Minibinder variants against a Thermosyntropha phosphoesterase

Target, a phosphoesterase from Thermosyntropha: MEKDLKYKKIAVLGDTHHNTERLVSALKGQGVEYFLFTGDYYDDAVRLSRELKVGFTGVLGNCDLLSGQTGASLEECINIYGKKVYLLHGHQYRVKEGLNLLYYRALEVEADVVIFGHTHIPFCDRIDDVFFLNPGSPSKPRKGNKGTYMVIDGERERFNVRLFEL

Starting binder: MLKIRGVEIPESLGPTARVYELEVPGQTLVFIDAPLPGPDEAEKKREARRIARELQAAFDEIDPNIRVRIRLV

This is the structural model for those sequences.
């Protein structure tokens, strides 16, 4: 079932790994109306949603599965500003080793935008006709890097993604 | 009229051109999907490249970290 989001400002985050403290303050300052969550840990998204009083669409990550979480999907397809967005954690397609498998999946589902996590490394680029977005991790970035998240805003003719550091 | 950082995006790129901005620290990628009118694909490609060079020159004066690309749709 396809979900059509009409919010003008949507956060993208994941790989929170039981720590959302700095993220709450940052997201309140952004004025976001909704967020997308790439997994690890889904309970963090539930908690964050309650604190911000905004809804979200989230998926399970590999750590969620290992902890026995079964209350959400492994992947979601969403429409944002007339674009098909494919949301997943990415462990299913070995994204730590490269994007080749995920790229083929993106073509299979006819995605315009793929949003994934798992690597804890922000990524923001277009490969052929598909945009690939990874918000990184707000709490567990790779050593030497700052925590990160993304905000999407736009309208029908404009799709803006901005990566923020914590 | 669409503007990115004060630079006008030419309406000649098409009435339904779409702009994607990917902003990260130290780099901004601007992608434009342009439905340039007309039947001559070679002419449209040349025009898109010319406009991309002009936009890139304008962005270079404002912020050298901005890169622009135009795709015909």
């Amino acid at each position: 079932m396809e979900k059509d989001l009409k919010y003008k400002k949507i956060a993208v985050l994941g790989d929170t790994h039981h720590n959302t403290e700095r993220l709450v303050s940052a997201l309140k300052g952004q004025g976001v109306e909704y967020f997308l969550f790439t997994g690890d840990y889904y309970d963090d998204a539930v908690r964050l949603s309650r604190e911000l009083k905004v809804g979200f669409t989230g998926v399970l990550g590999n750590c969620d599965l290992l902890s026995g979480q079964t209350g959400a999907s492994l992947e979601e397809c969403i429409n944002i500003y007339g674009k098909k967005v494919y949301l997943l954690h990415g462990h299913q397609y070995r994204v730590k080793e490269g994007l080749n498998l995920l790229y083929y999946r993106a073509l299979e589902v006819e995605a315009d935008v793929v949003i994934f996590g798992h690597t804890h490394i922000p990524f923001c680029d277009r490969i052929d006709d598909v945009f690939f977005l990874n918000p990184g991790s707000p709490s567990k970035p790779r050593k030497g890097n700052k925590g990160t998240y993304m905000v999407i805003d736009g309208e029908r003719e404009r799709f803006n993604v901005r990566l923020f550091e914590l | 009229m669409l503007k990115i950082r004060g630079v006008e995006i030419p309406e000649s790129l098409g009435p339904t051109a779409r702009v994607y901005e990917l902003e990260v620290p130290g780099q901004t990628l601007v992608f434009i999907d342009a439905p340039l009118p007309g039947p001559d694909e070679a002419e449209k490609k040349r025009e898109a490249r010319r406009i991309a060079r002009e936009l890139q020159a304008a962005f270079d004066e404002i912020d050298p970290n901005i890169r622009v690309r135009i795709r015909l749709v």

All structures and binding outcomes here were computed, not measured in experiments.

1. With Glu21 to Tyr, the binder's predicted engagement with the target was impaired relative to the reference, the best design so far and here the starting one. Glu21, in the binder's first strand, had made backbone hydrogen bonds with target Phe159 and Val161 and rested against Asn160. The variant had no reliable pose, so the cause was uncertain, but a bulky ring may have suited this polar spot poorly.

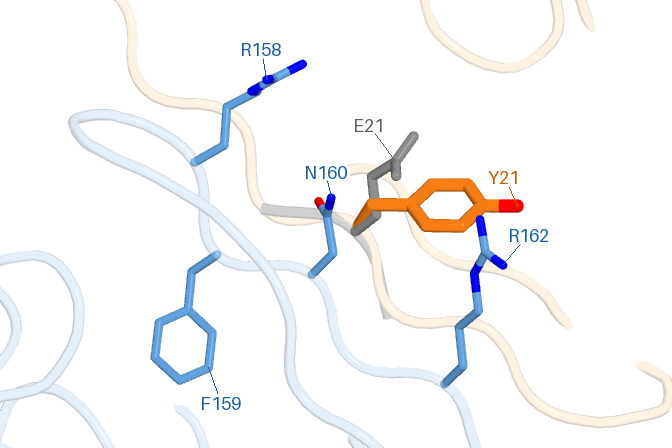
Glu21 to Tyr near target Arg158, Phe159, Asn160 and Arg162, with the old side chain gray, the new one orange and target residues blue. Throughout, dashed lines are the polar contacts of just the one model drawn; the text goes by what most predictions agree on, which may be fewer bonds.

2. Val19 to Thr, Leu22 to Phe and Glu23 to Leu on the binder: predicted binding fell far below the reference. In the first strand, Val19 and Glu23 had paired with the target's backbone, Leu22 had packed against target Cys124, Asp125, Phe131 and Val161, and Glu23 had formed a salt bridge with target Arg162. No credible complex emerged. Crowding by Phe22 was plausible, but no edit could be singled out.

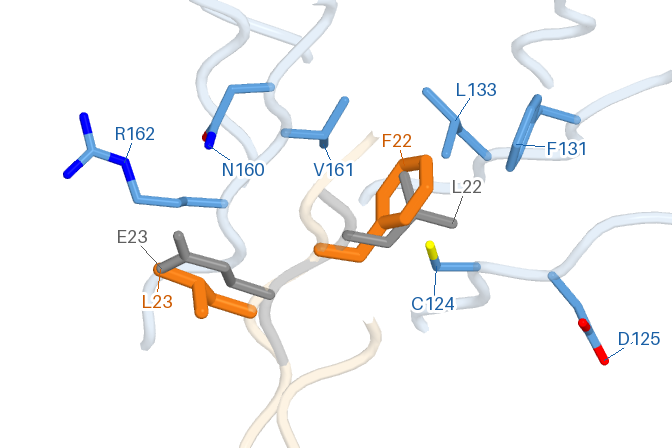
Leu22 to Phe and Glu23 to Leu near target Cys124, Phe131, Val161 and Arg162.

3. The edits Ile4 to Leu, Glu21 to Leu and Glu23 to Asn severely compromised predicted affinity. Ile4, in a binder loop, had only grazed target Arg158. The other edits removed two acidic side chains from the strand running beside target Arg158 and Arg162. Lost charge complementarity may have contributed, though the model could not place this variant with confidence.

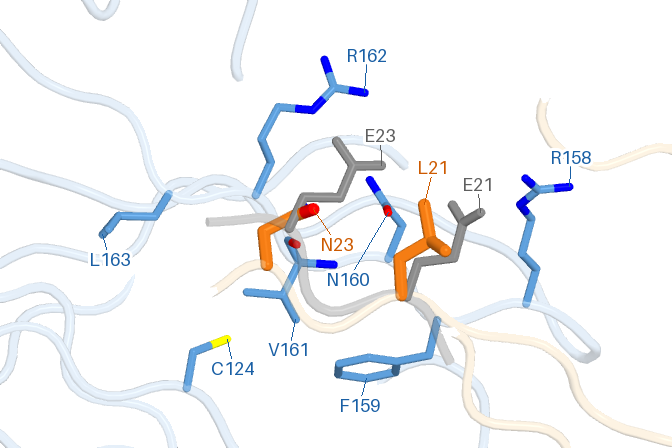
Glu21 to Leu and Glu23 to Asn, laid onto the earlier pose near target Arg158, Asn160 and Arg162.

4. What Glu23 to Asp, Phe31 to Met and Arg71 to Ile did to predicted binding was weaken it greatly. Phe31, in the binder's second strand, had lain against target Arg126 and Phe131, and Arg71, in the third, had formed a salt bridge with target Asp129. The variant gave up a ring and a charge while shortening the acid that reached target Arg162. Its pose was unreliable, and the losses could not be separated.

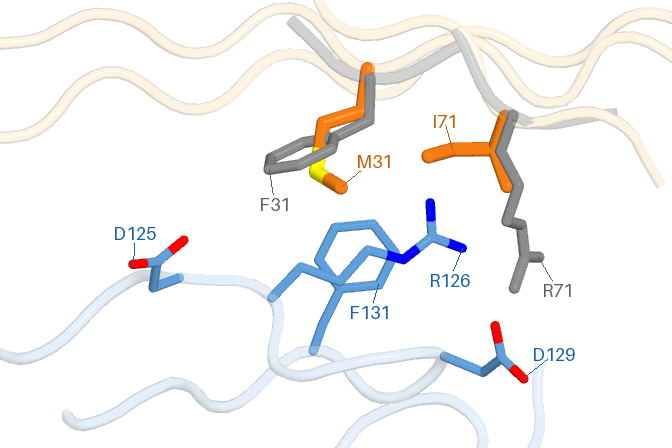
Phe31 to Met and Arg71 to Ile, laid onto the earlier pose near target Arg126, Asp129 and Phe131.

5. The binder with Phe31 to Tyr was expected to bind more avidly than the reference. The ring stayed against target Arg126 and Phe131, and the residue gained a hydrogen bond to target Asp125, presumably through its hydroxyl. Binder Glu23 also picked up a hydrogen bond to target Asn160. Adding a polar tip without sacrificing packing seemed to suit this site, and the variant became the reference.

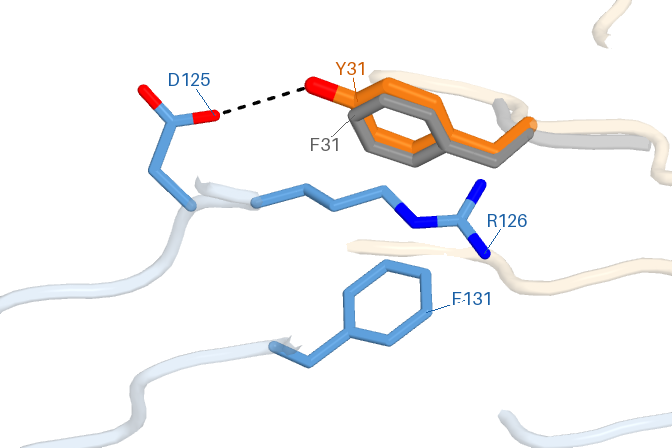
Phe31 to Tyr near target Asp125, Arg126 and Phe131.

6. When Val19 to Ile, Glu21 to Arg and Leu29 to Phe were made, modelled binding was compromised. The backbone pairing held, but Arg21 lost the salt bridge that Glu21 made with target Arg158 in the reference. In the second strand, Phe29 lacked even Leu29's light touch on target Asp125. Binder Leu22 also lost contact with that aspartate, and Glu23 its hydrogen bond to target Asn160. The charge reversal was a likely, though unisolated, cause.

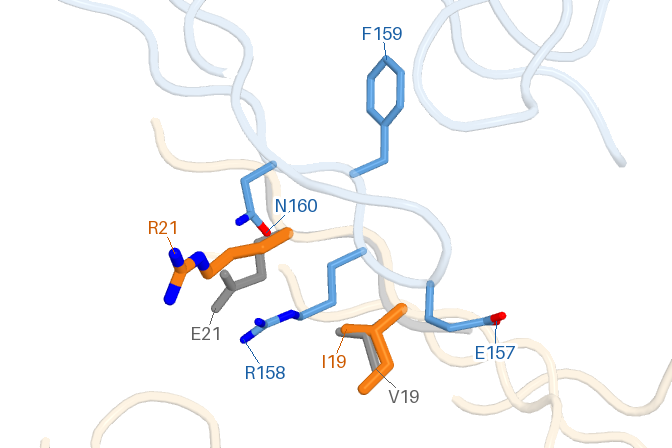
Glu21 to Arg and Val19 to Ile near target Glu157, Arg158, Phe159 and Asn160.

7. Once the binder took on Pro25 to Ile, its predicted engagement was badly impaired. Pro25, in the loop after the first strand, had nestled against target Leu163 and Glu165. Isoleucine is also hydrophobic, yet gave no dependable pose, suggesting that proline's compact ring or its restraint on the backbone mattered.

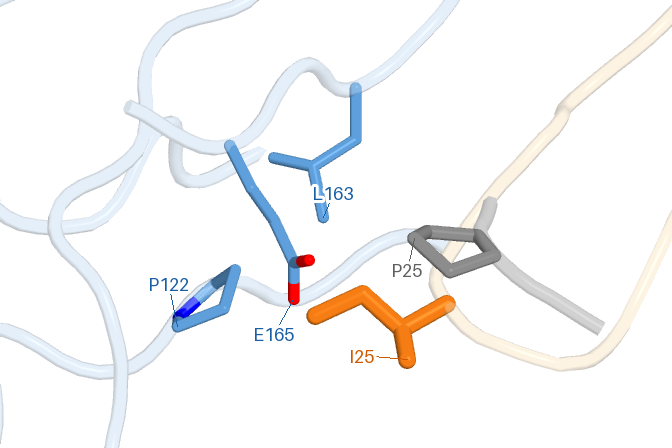
Pro25 to Ile near target Pro122, Leu163 and Glu165.

8. Tyr20 to Trp on the binder: predicted binding was about level with the reference. Tyr20, in the first strand, had packed against target Lys83, Phe131 and Phe159. Tryptophan kept all three and also reached target Val113. The site evidently had room for a larger ring, but the added contact brought no clear benefit, and the edit was not kept.

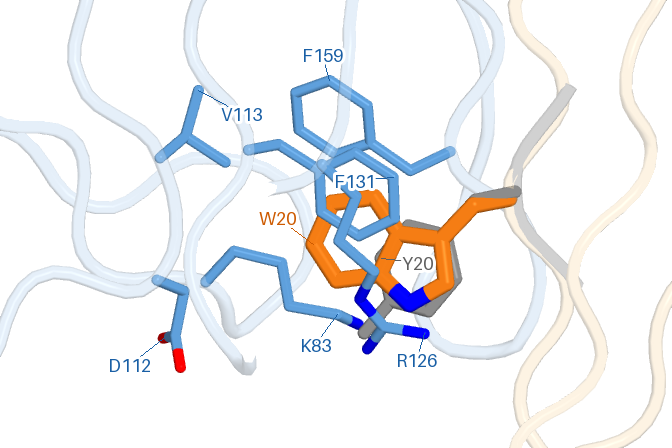
Tyr20 to Trp near target Lys83, Val113, Phe131 and Phe159.

9. Together, Pro25 to Ala, Asp33 to Tyr and Arg71 to Ile sharply reduced predicted affinity, leaving no trustworthy pose. They removed the proline beside target Leu163 and two salt bridges, from Asp33 in the binder's second strand to target Arg126 and from Arg71 to target Asp129. Given variant 7, losing the proline might have been enough, but that remained an inference.

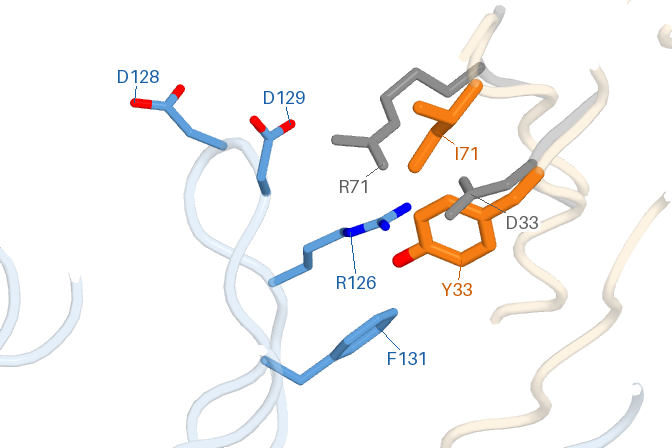
Arg71 to Ile and Asp33 to Tyr, laid onto the earlier pose near target Arg126, Asp128 and Asp129.

10. The effect of Val19 to Arg, Tyr20 to Lys and Asp33 to Gln was to weaken predicted binding greatly. Two positive charges entered the pairing strand, one replacing the ring that had sat against target Phe131 and Phe159 beside the positive Lys83. Gln33 also lacked the charge to pair with target Arg126. Any of these could have hurt, and the complex was too uncertain to tell which.

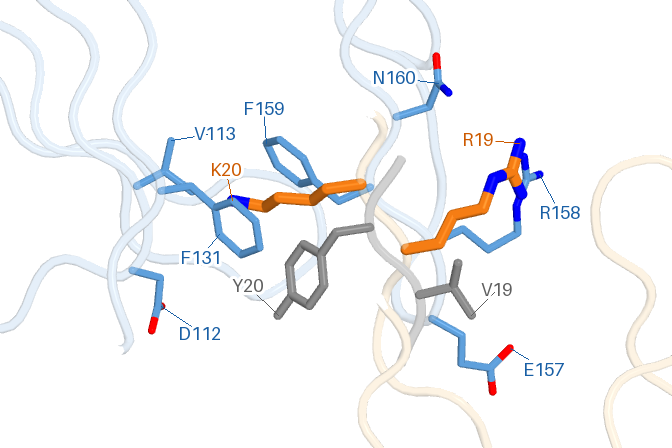
Tyr20 to Lys and Val19 to Arg, laid onto the earlier pose near target Val113, Phe131, Glu157 and Phe159.

11. With Leu29 to Lys, the binder was predicted to hold the target more avidly than the reference did. Leucine had only brushed target Asp125, whereas lysine lay against it and formed a salt bridge. A long, positive side chain apparently suited this acidic neighbour. Elsewhere, binder Arg18 was no longer close to the like-charged target Arg156, and Glu23 lost its hydrogen bond to target Asn160. This variant became the reference.

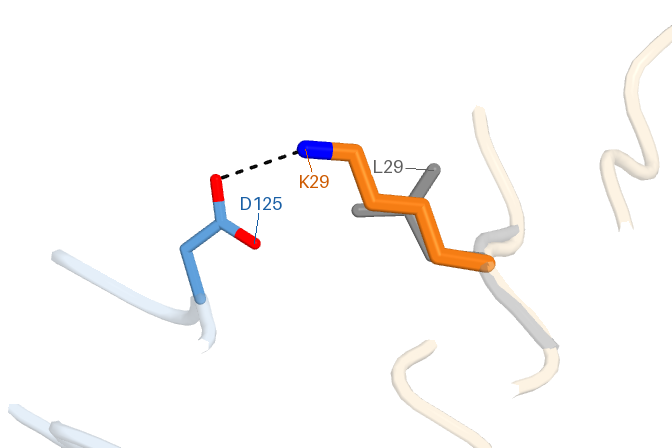
Leu29 to Lys beside target Asp125.

12. With Arg18 to Phe, Tyr20 to Trp and Val24 to Met in the first strand, computed binding improved. Arg18 had pressed against target Lys83, a like charge. Phe18 kept that packing without the repulsion and spread onto target Arg156, Glu157, Arg158 and Phe159. Trp20 again reached target Val113, and Met24 added target Pro122 to valine's contacts with Cys124 and Leu163. Binder Glu23 regained its hydrogen bond to target Asn160, while Asp33 lost its salt bridge to target Arg126. Trp20 alone had made little difference, which pointed toward Phe18 or Met24 without isolating either. All three were carried into the new reference.

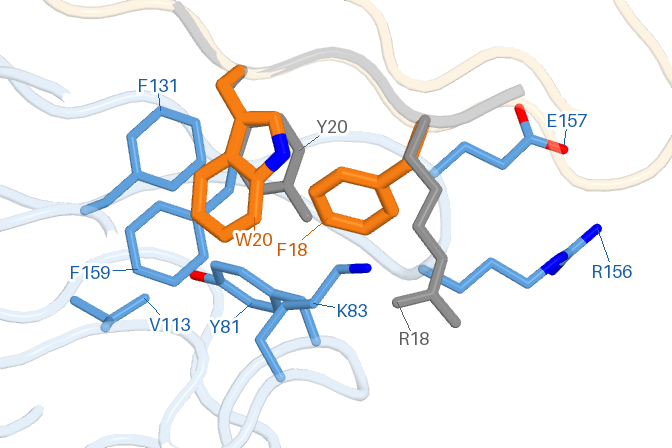
Arg18 to Phe and Tyr20 to Trp near target Lys83, Val113, Phe131, Arg156 and Phe159.

13. When the binder took on Asp60 to Ser, its predicted engagement was preserved. Neither residue, on the binder's helix, made lasting contact with the target, which probably explained the indifference. The reference was unchanged.

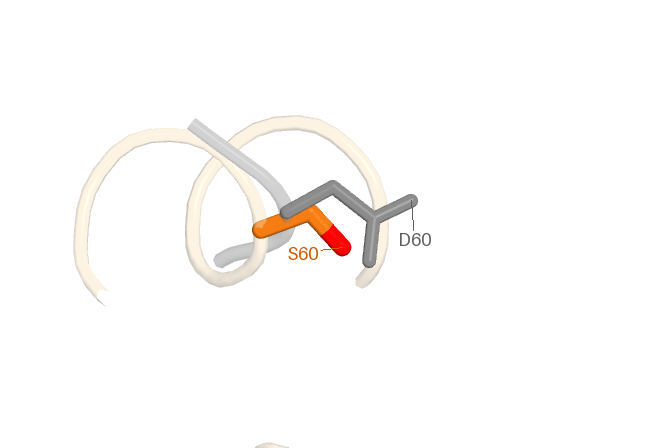
Asp60 to Ser, with no target residue close enough to draw.

14. Met24 to Gln on the binder: predicted binding dropped steeply, with no convincing pose. Methionine had covered target Pro122, Cys124 and Leu163. Glutamine is similar in length but ends in a polar amide. Since the shorter valine had also been accommodated, this patch appeared to need hydrophobic character more than reach.

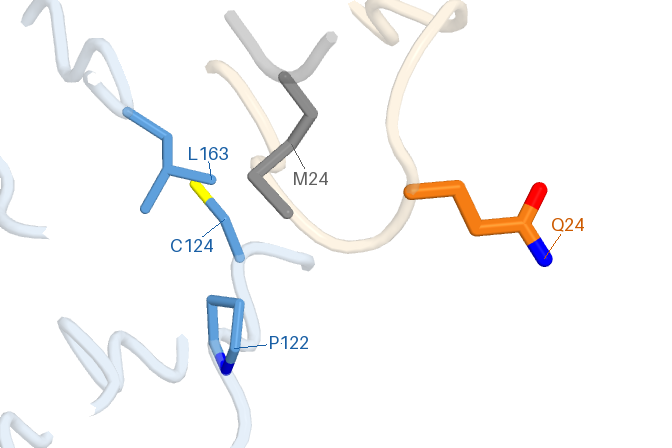
Met24 to Gln, laid onto the earlier pose near target Pro122, Cys124 and Leu163.

15. The Trp20 to Leu edit heavily compromised predicted affinity, and the binder could not be placed reliably. Tryptophan had spanned target Lys83, Val113, Phe131 and Phe159. Tyrosine had served about as well earlier, so the site seemed to need a broad aromatic face that leucine, though hydrophobic, could not supply.

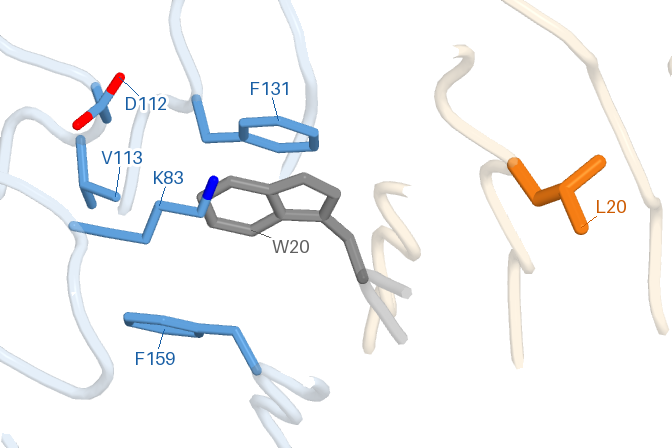
Trp20 to Leu, laid onto the earlier pose near target Lys83, Val113, Phe131 and Phe159.

16. What Ile4 to Val, Thr16 to Asn and Ala57 to Glu did to predicted binding was leave it much as it was. Val4 lost isoleucine's contact with target Arg158, while loop position 16 and helix position 57 had no persistent target contact before or after. Binder Leu2 gained packing against target Glu157, and Glu21 a hydrogen bond to target Asn160. These shifts may have been minor or offsetting, and the edits were not kept.

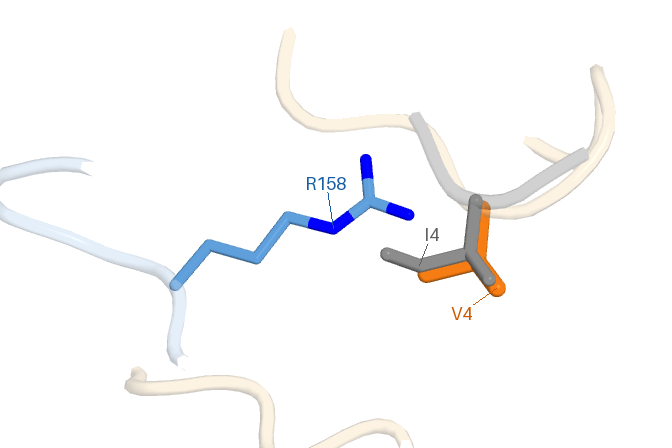
Ile4 to Val near target Arg158.

17. The binder with Glu23 to Val was expected to bind about as avidly as the reference. Valine gave up the salt bridge to target Arg162 and the hydrogen bond to Asn160, but kept the packing against Arg162 and the backbone bonds to target Val161 and Leu163. A strand-friendly side chain apparently sufficed, which cast doubt on that salt bridge as the cause of the setbacks in variants 2 to 4. The reference kept Glu23.

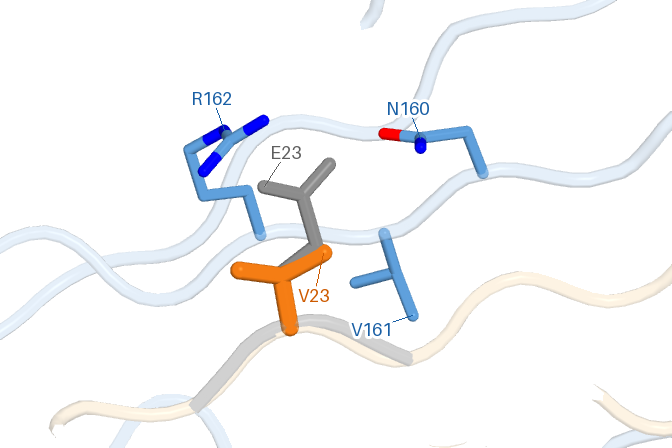
Glu23 to Val near target Asn160, Val161 and Arg162.

18. When Val19 to Lys was made, modelled binding was severely compromised, and no firm pose remained. Val19 had bonded to target Glu157 and Phe159 through its backbone, so the contacts did not explain the loss. Isoleucine had kept that pairing, whereas the variants containing threonine or arginine here had also lacked a reliable pose. A branched hydrophobic residue may have helped hold the binder's strand in shape.

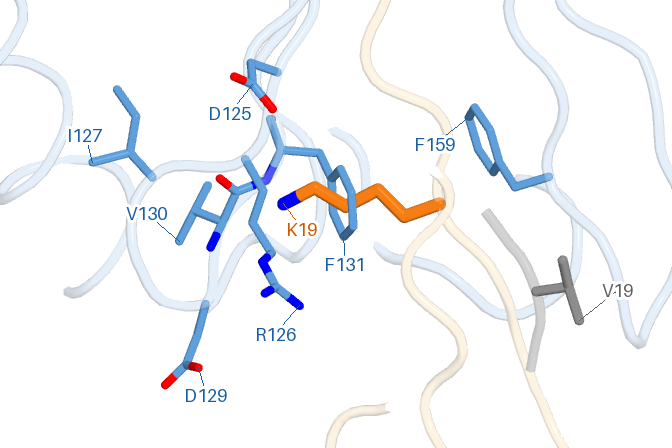
Val19 to Lys, laid onto the earlier pose near target Arg126, Asp129, Phe131 and Phe159.

The best design overall was variant 12, which carried Arg18 to Phe, Tyr20 to Trp, Val24 to Met, Leu29 to Lys and Phe31 to Tyr. It was predicted to bind far better than the starting design, with a confidently modelled interface.

Final binder: MLKIRGVEIPESLGPTAFVWELEMPGQTKVYIDAPLPGPDEAEKKREARRIARELQAAFDEIDPNIRVRIRLV

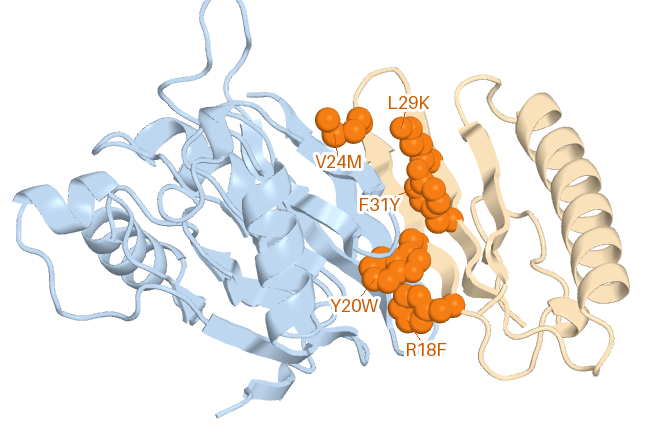
The whole final complex, with the target pale blue, the binder pale orange and side chains that differ from the start as orange spheres.

The predictions favored a binder that laid a strand along target residues Glu157 to Leu163, with backbone hydrogen bonds from binder positions 19, 21 and 23. Around that pairing, they favored a large aromatic at 20 against target Phe131 and Phe159, a hydrophobic residue at 24 against target Cys124 and Leu163, and proline at 25. Valine at 19 and glutamate at 21, near target Arg158, were best retained, while 23 accepted glutamate or valine. Phenylalanine at 18, beside target Lys83, was favored as part of a group of edits. Leu22 and Arg71 stayed in the interface but were never edited alone.

In the binder's second strand, the predictions favored lysine at 29 and tyrosine at 31, which offered target Asp125 a salt bridge and a hydrogen bond and each improved computed binding alone. They argued against lysine at 19, leucine at 20, tyrosine at 21, glutamine at 24 and isoleucine at 25, and less certainly against a positive charge at 21. The edits tried on the helix, away from the interface, offered no predicted gain.